# Reading the interface between an antibody Fv and a TIGR02450 family Trp-rich protein

The starting design was an antibody Fv modelled with both chains against a TIGR02450 family Trp-rich protein.

Target sequence: MQSRAIRKLLHSKWTAQQVVDKQKHFIVTKLIEPECPDAPISEVEIEAVMTKRSRIISWRELDNPSHWKRGW

Starting design: VH: QVQLVQSGAEVKKPGASVKVSCKGSGYTFLDLAIHWVRQAPGQRLEWIGEIFLLDGVARYNQKFKGRVTLTVDISASTAYMELSSLRSEDTAVYYCARYERGEEVREIWGQGTLVTVSS VL: DVVMTQSPLSLPVTPGEPASISCRSSQSYVSPYGVPSLNWYLQKPGQSPQLLIYGASNRASGVPDRFSGSGSGTDFTLKISRVEAEDVGVYYCMQMFQPPYTFGQGTKVEIK

Backbone model:
Amino acid sequence: MQSRAIRKLLHSKWTAQQVVDKQKHFIVTKLIEPECPDAPISEVEIEAVMTKRSRIISWRELDNPSHWKRGW
Amino acid sequence: QVQLVQSGAEVKKPGASVKVSCKGSGYTFLDLAIHWVRQAPGQRLEWIGEIFLLDGVARYNQKFKGRVTLTVDISASTAYMELSSLRSEDTAVYYCARYERGEEVREIWGQGTLVTVSS
Amino acid sequence: DVVMTQSPLSLPVTPGEPASISCRSSQSYVSPYGVPSLNWYLQKPGQSPQLLIYGASNRASGVPDRFSGSGSGTDFTLKISRVEAEDVGVYYCMQMFQPPYTFGQGTKVEIK
Repeated sequence: MQSRAIRKLLHSKWTAQQVVDKQKHFIVTKLIEPECPDAPISEVEIEAVMTKRSRIISWRELDNPSHWKRGW
Repeated sequence: QVQLVQSGAEVKKPGASVKVSCKGSGYTFLDLAIHWVRQAPGQRLEWIGEIFLLDGVARYNQKFKGRVTLTVDISASTAYMELSSLRSEDTAVYYCARYERGEEVREIWGQGTLVTVSS
Repeated sequence: DVVMTQSPLSLPVTPGEPASISCRSSQSYVSPYGVPSLNWYLQKPGQSPQLLIYGASNRASGVPDRFSGSGSGTDFTLKISRVEAEDVGVYYCMQMFQPPYTFGQGTKVEIK
């Protein structure tokens, strides 16, 4: 149930409000499986387009307008 | 025109429950979360909690945990806040809000729902 | 909980004059994202709050450029370069550093 809707995060595009190390535009590349299999997915892997460097974030932080803007 | 429309004013007795609805013109997964905030007469704004549309998971201000339940019905574009075991200090205007982040950032607020708790 | 403290709590101003409102948090902002999650709101009489500033210094959609925000760490400031009659109301800062998100006491701005 929740996994179907959460998959809409995959390949979504986000712009960091603060650019660090030439990492401005990002794409979500992976949903991170929680340690407890019954827990909701809370983390994603997000990749900077320019550098190809990835990091893991809480996807709930995408709701914070101080940190993220939707789209490129 | 984006707006959030809340259910009408409520008068309740102590110990009762209230459920406030918050209808949007079409929730999308882009909206991520719906926040709930209240304001008692003459007091500051107080964050109650938030519910995420993608998975229906809620996060609550500890002050309200155990008494508040946030839910959302995506197909009806409606979020709900239910507060139980009402006390007189729960008398307040209750708001729902969400961020809209197209080209620019804005926050869309409902018109507020007055809940009065009196004996 | 992070406590937000505003100063002043009441601010009578003359139309056309500047205004400045201070907000102090009980904890320093520390974020891997680099931008303080500090918002400013105006609640006009009889209305829902409206977002003015997010991320300490970014104006929300439709907010006039006479409003500006600044600050970092524990100290944040909202400035109105030239107050207009439509600016009356109560101003709140709000932190989104960590849940529960919390608001300051409010600063009532009125035209004298």

Numbering runs sequentially along each chain, and binder residues are labelled heavy or light. Heavy CDR-H2 lay across target Trp59, Arg60 and the N-terminal helix, while CDR-H1 and CDR-H3 converged on target Asp63. The light chain mainly covered the target loop from Asn64 to His67. Every structure and outcome here was computed rather than measured.

## Round 1: heavy Val57→Asn

A note on heavy Val57→Asn: it weakened predicted affinity. The CDR-H2 valine had rested against target Pro40 and Arg60, whereas asparagine only grazed them. A small polar amide was probably a poorer partner for this surface, which includes the arginine's hydrocarbon stem. The start remained the reference, meaning the best design so far.

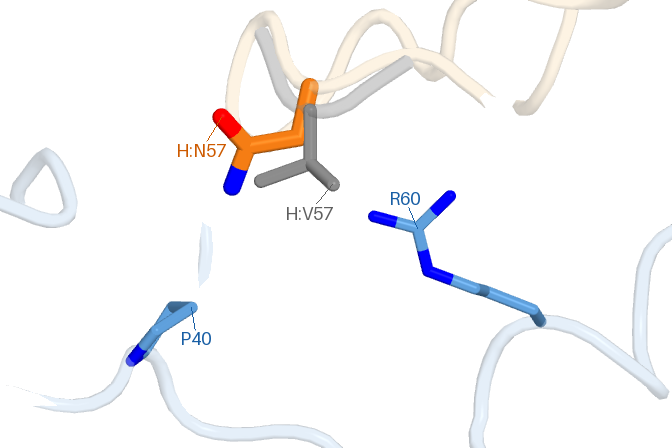
Heavy Val57→Asn, with the old side chain in gray, the new one in orange, and target Pro40 and Arg60 in blue. The close-ups each come from a single predicted structure, whose polar contacts are dashed; the description keeps to bonds found in a majority of the models.

## Round 2: heavy Arg59→Lys

Put simply, heavy Arg59→Lys was predicted to make the binder stick less tightly. This CDR-H2 arginine had hardly met target Arg60, but lysine brought its positive charge close to it, suggesting repulsion. Heavy Val57 also lost target Pro40. Arginine stayed.

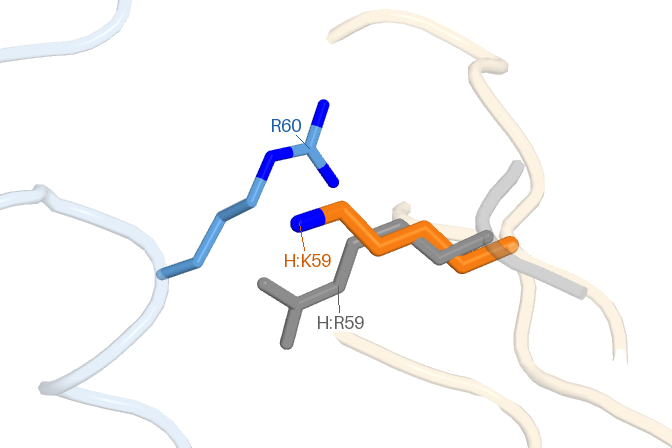
Heavy Arg59→Lys beside target Arg60.

## Round 3: heavy Val57→Lys

Relative to the reference, heavy Val57→Lys weakened the modelled association. Lysine gave up valine's contact with target Pro40 and only brushed target Arg60. As with asparagine, the looser fit was a plausible cause, perhaps compounded here by like charges. Valine was retained.

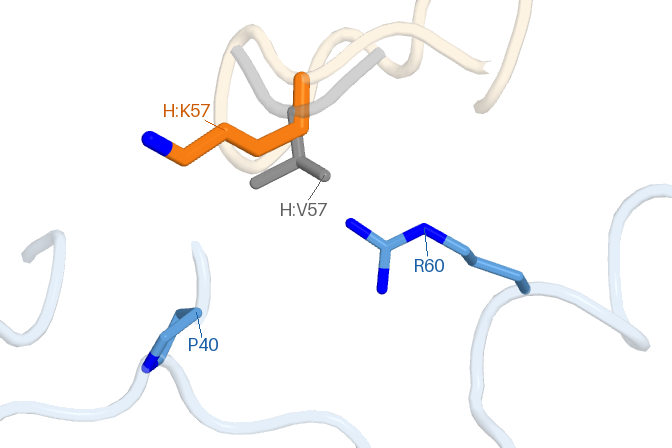
Heavy Val57→Lys with target Pro40 and Arg60.

## Round 4: heavy Phe52→Asp

As for heavy Phe52→Asp, it sharply lowered predicted affinity. The CDR-H2 ring had lain against target Trp59 and Arg60, and without it the complex could not be modelled reliably. Aspartate might seem a natural partner for arginine, but its charge apparently could not replace a broad aromatic face. The change was dropped.

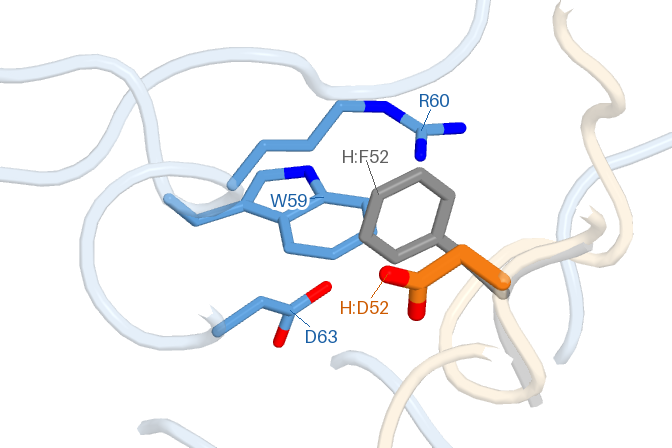
Heavy Phe52→Asp with target Trp59, Arg60 and Asp63.

## Round 5: heavy Asp55→Ile and light Ser37→Phe

In short, heavy Asp55→Ile with light Ser37→Phe made the binder hold far less tightly in the prediction. Heavy Asp55, in CDR-H2, had leaned on target Trp59 and formed a salt bridge with target Arg60. Light Ser37, in CDR-L1, had hydrogen-bonded to target Asn64 and His67.

Neither hydrophobic replacement could supply those polar bonds. With no trustworthy pose and both changes made together, the blame could not be divided. Both were discarded.

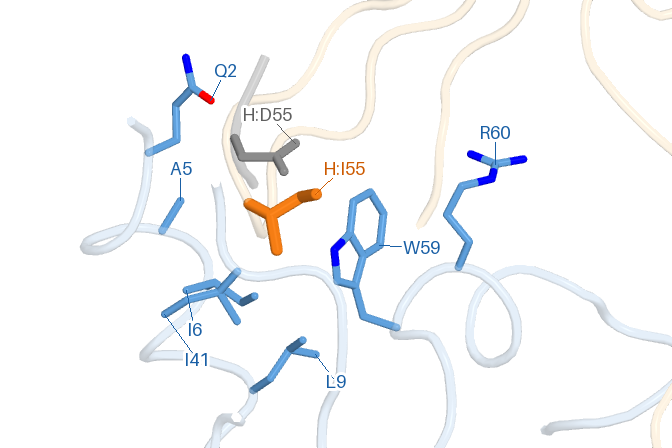
Heavy Asp55→Ile among target residues including Ile6, Trp59 and Arg60.

## Round 6: heavy Asp31→Tyr and heavy Gly102→Gln

Against the reference, heavy Asp31→Tyr plus heavy Gly102→Gln weakened the computed association. In CDR-H1, tyrosine reached target Leu9, where aspartate had skimmed target Asp63. In CDR-H3, glutamine exchanged a faint contact with target Lys69 for one with target Arg70.

Meanwhile, heavy Phe29, Leu30 and Val57 lost target Ala5, Arg70 and Pro40, respectively. Those losses may have outweighed the gains, and neither change was kept.

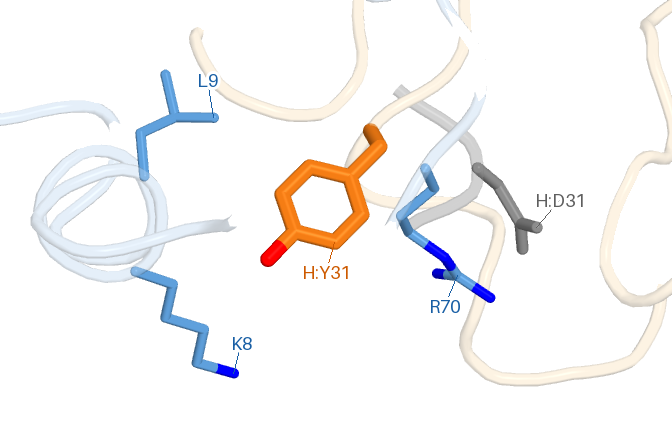
Heavy Asp31→Tyr with target Lys8, Leu9 and Arg70.

## Round 7: heavy Leu54→Asn

With heavy Leu54→Asn, predicted affinity fell steeply. This CDR-H2 leucine had nestled among target Ala5, Ile6, Leu9 and Trp59, a hydrophobic patch formed by helical residues. The variant gave no dependable pose. Asparagine is roughly leucine's size, so its polarity was the likely problem. Leucine stayed.

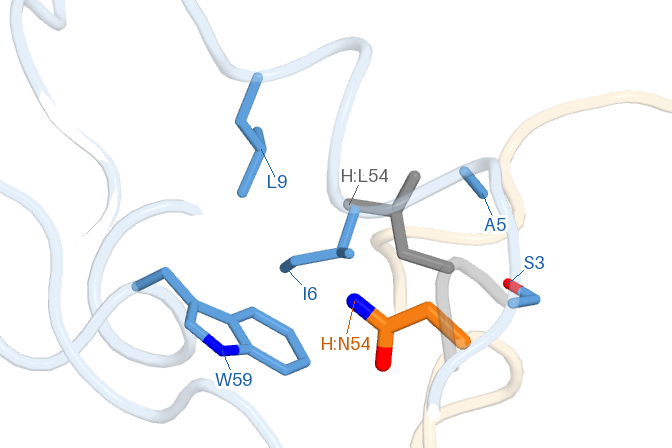
Heavy Leu54→Asn with target Ser3, Ala5, Ile6, Leu9 and Trp59.

## Round 8: heavy Asp55→Glu and heavy Val57→Ile

Simply put, heavy Asp55→Glu with heavy Val57→Ile was expected to make the binder stick far less tightly. Glutamate preserved the contact with target Trp59 and the salt bridge to target Arg60. Isoleucine kept target Pro40 but lost target Arg60, and light Tyr29 lost its hydrogen bond to target His67.

Enlarging both side chains may have crowded the loop, although the contacts did not fully explain so large a drop. The pair was set aside.

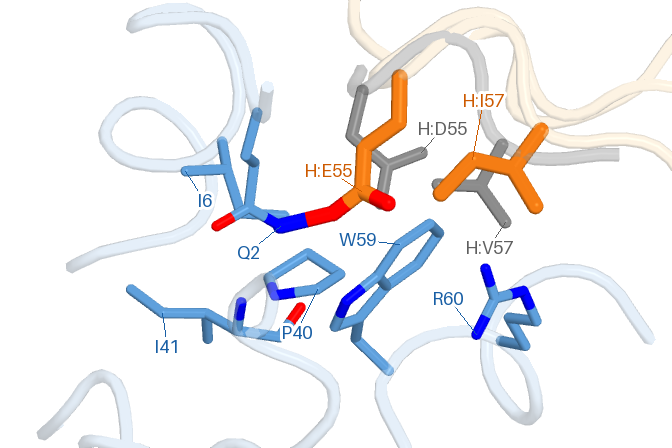
Heavy Asp55→Glu and Val57→Ile with target residues including Pro40, Trp59 and Arg60.

## Round 9: heavy Phe52→Leu

Compared with the reference, heavy Phe52→Leu greatly weakened the predicted association. No reliable pose emerged to show how leucine met target Trp59 and Arg60. Taken with the aspartate result, this suggested that hydrophobicity alone was insufficient and that the ring's size or flatness mattered. Phenylalanine remained.

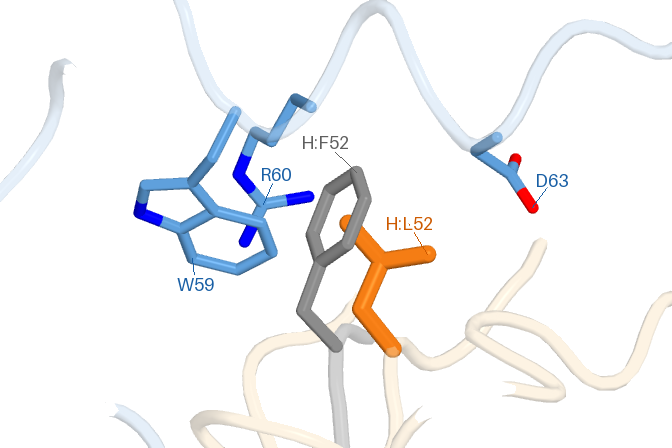
Heavy Phe52→Leu with target Trp59, Arg60 and Asp63.

## Round 10: heavy Leu54→Tyr and light Leu38→Gln

For heavy Leu54→Tyr with light Leu38→Gln, computed affinity was much lower. Tyrosine touched the same hydrophobic patch as leucine, while the CDR-L1 glutamine lost a marginal contact with target Ser66. Heavy His35 also lost its hydrogen bond to target Asp63.

The bulkier ring could have shifted the binder, or glutamine could have unsettled its loop. This round did not separate those possibilities, and both leucines stayed.

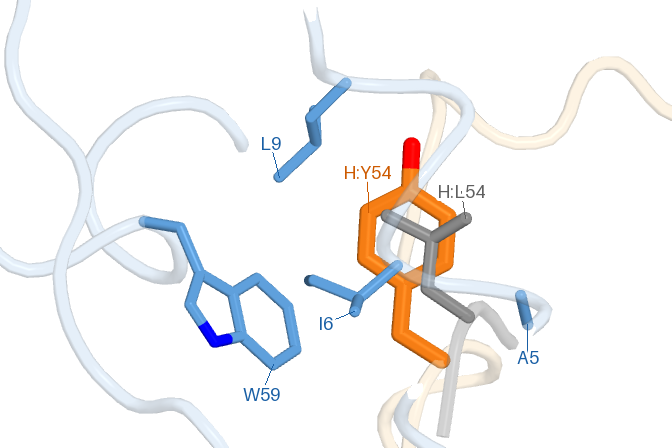
Heavy Leu54→Tyr with target Ala5, Ile6, Leu9 and Trp59.

## Round 11: heavy Thr28→Asp

In plain terms, heavy Thr28→Asp was predicted to make the binder stick more tightly. The CDR-H1 threonine had made no lasting target contact, whereas aspartate formed a salt bridge with target Arg70. Heavy Leu32 also gained contact with target Trp59. The benefit probably came from adding a complementary charge where there was no interaction to sacrifice. This variant became the reference.

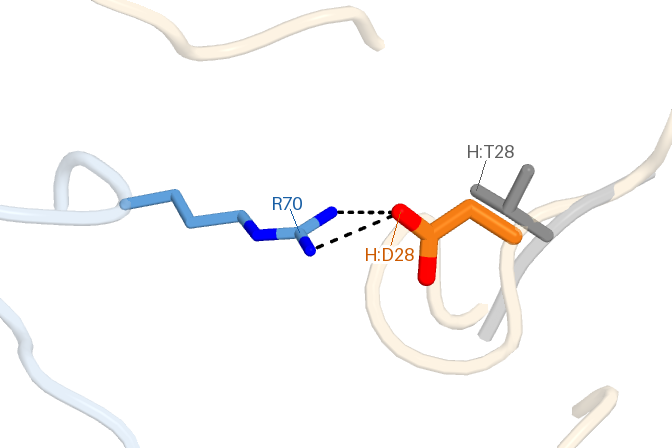
Heavy Thr28→Asp beside target Arg70.

## Round 12: light Gly55→Leu

Relative to the new reference, light Gly55→Leu severely weakened the modelled association. The CDR-L2 glycine had hydrogen-bonded through its backbone to target Ser66, and the variant could not be placed with confidence. Such a close approach may have left no room for leucine, or required a backbone shape that suits glycine. Glycine was kept.

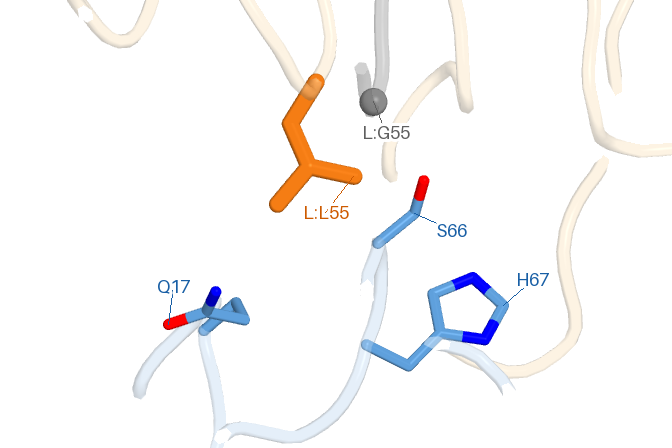
Light Gly55→Leu with target Gln17, Ser66 and His67.

## Round 13: heavy Leu54→Val

Regarding heavy Leu54→Val, predicted affinity declined. Valine still met target Ile6, Leu9 and Trp59 but no longer reached target Ala5, and its backbone bonded to target Ile6 instead of Ser3. Nearby, heavy Val57 came away from target Pro40 and Arg60. The shorter side chain seemed to preserve only part of the hydrophobic fit, consistent with a milder loss than asparagine caused. The reference stood.

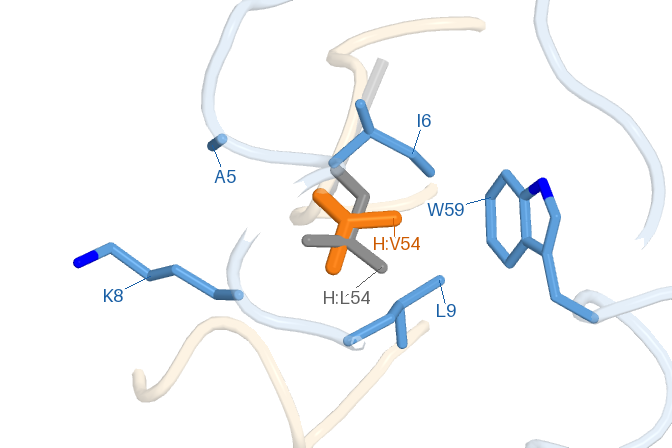
Heavy Leu54→Val with target Ala5, Ile6, Lys8, Leu9 and Trp59.

## Round 14: heavy Gly102→Ser and light Val35→Leu

Put simply, heavy Gly102→Ser with light Val35→Leu tightened the binder's predicted hold. In the reference, the CDR-L1 valine had only skimmed target Gln18, Ser66 and His67. Leucine settled against target Gln17 and made a backbone-to-backbone hydrogen bond with target Ser66, while light Met96 gained contact with target Asn64.

Heavy Ser102, like the glycine before it, merely grazed target Arg70. The contacts hinted at better seating of the light chain, but neither change was tested alone. Both entered the reference.

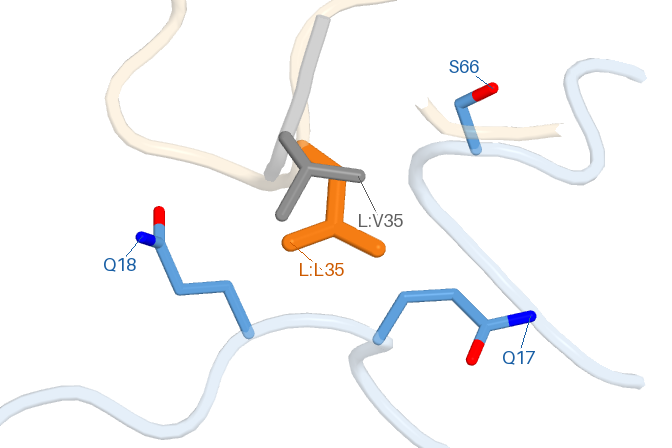
Light Val35→Leu with target Gln17, Gln18 and Ser66.

## Round 15: heavy Val57→Tyr

Against that reference, heavy Val57→Tyr left the computed association about the same. Tyrosine lost target Pro40 but stayed against target Arg60. Asparagine, lysine and isoleucine had all loosened that arginine contact, so it may have mattered more than the proline. With no clear gain, valine stayed.

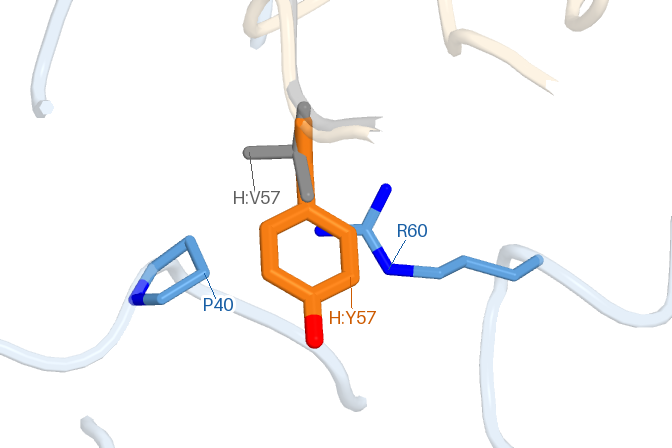
Heavy Val57→Tyr with target Pro40 and Arg60.

## Round 16: heavy Arg101→Lys

A note on heavy Arg101→Lys: it improved predicted affinity. Like the reference's CDR-H3 arginine, lysine lay against target Asp63 and Pro65 and bonded to the target backbone at Leu62 and Arg70. It lost contact with target Lys69 but added a hydrogen bond to the backbone of target Trp68. Its compact ammonium group may have fitted better among the backbone carbonyls. The change was carried forward.

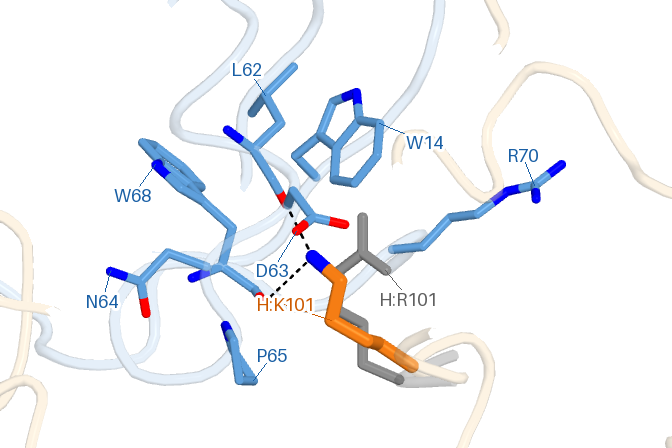
Heavy Arg101→Lys with target residues including Leu62, Asp63, Pro65, Trp68 and Arg70.

## Round 17: heavy Leu32→Trp

In short, heavy Leu32→Trp was predicted to make the binder stick far less tightly. The CDR-H1 leucine had fitted among target Trp14, Trp59, Leu62 and Asp63, whereas tryptophan only brushed the last of these. Heavy Asp28 and Asp31 lost their salt bridges to target Arg70, and heavy Leu30 lost contact with it too. The indole was probably too large for the pocket and displaced the loop. Leucine was retained.

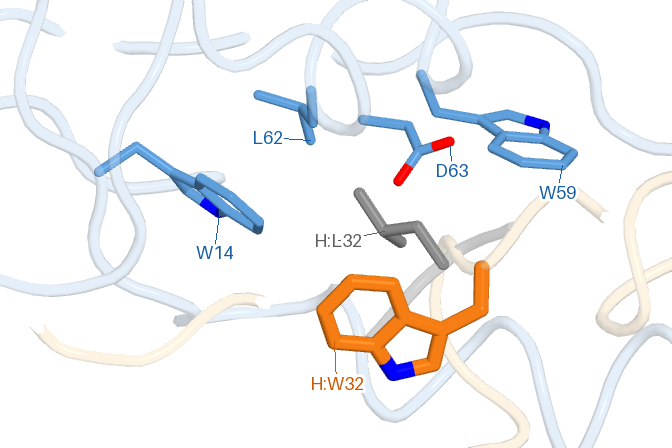
Heavy Leu32→Trp with target Trp14, Trp59, Leu62 and Asp63.

## The resulting design and what this target wants

The best design came from round 16 and carried heavy Thr28→Asp, Arg101→Lys and Gly102→Ser, plus light Val35→Leu. Its predicted binding was far better than the start's, and its interface was modelled with confidence.

Final design: VH: QVQLVQSGAEVKKPGASVKVSCKGSGYDFLDLAIHWVRQAPGQRLEWIGEIFLLDGVARYNQKFKGRVTLTVDISASTAYMELSSLRSEDTAVYYCARYEKSEEVREIWGQGTLVTVSS VL: DVVMTQSPLSLPVTPGEPASISCRSSQSYVSPYGLPSLNWYLQKPGQSPQLLIYGASNRASGVPDRFSGSGSGTDFTLKISRVEAEDVGVYYCMQMFQPPYTFGQGTKVEIK

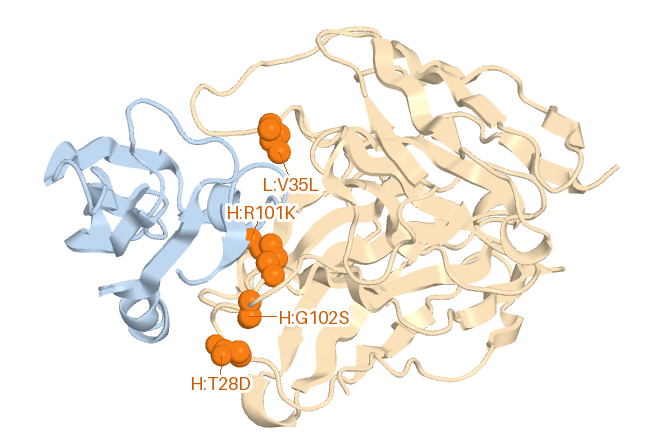
The final complex, with the target in pale blue, the binder in pale orange, and side chains that differ from the start as orange spheres.

The predictions favored a closely fitted hydrophobic core around target Trp59: leucine at heavy 32 and 54, and phenylalanine at heavy 52. Heavy 57 accepted valine or tyrosine, both of which lay against target Arg60.

Around that core, they favored aspartate at heavy 28 facing target Arg70 and lysine at heavy 101 reaching the target backbone. Heavy Asp31 and Asp55 supplied further salt bridges, although they were only ever replaced alongside other changes. Along the target loop from Asn64 to His67, the preferred design kept small residues at light Ser37 and Gly55, and had light Leu35, which arrived together with heavy Ser102.

The predictions argued against removing the ring at heavy 52, shortening heavy 54 or making it polar, and putting tryptophan at heavy 32 or leucine at light 55. Near target Arg60, they also disfavored asparagine at heavy 57 and lysine at heavy 57 or 59.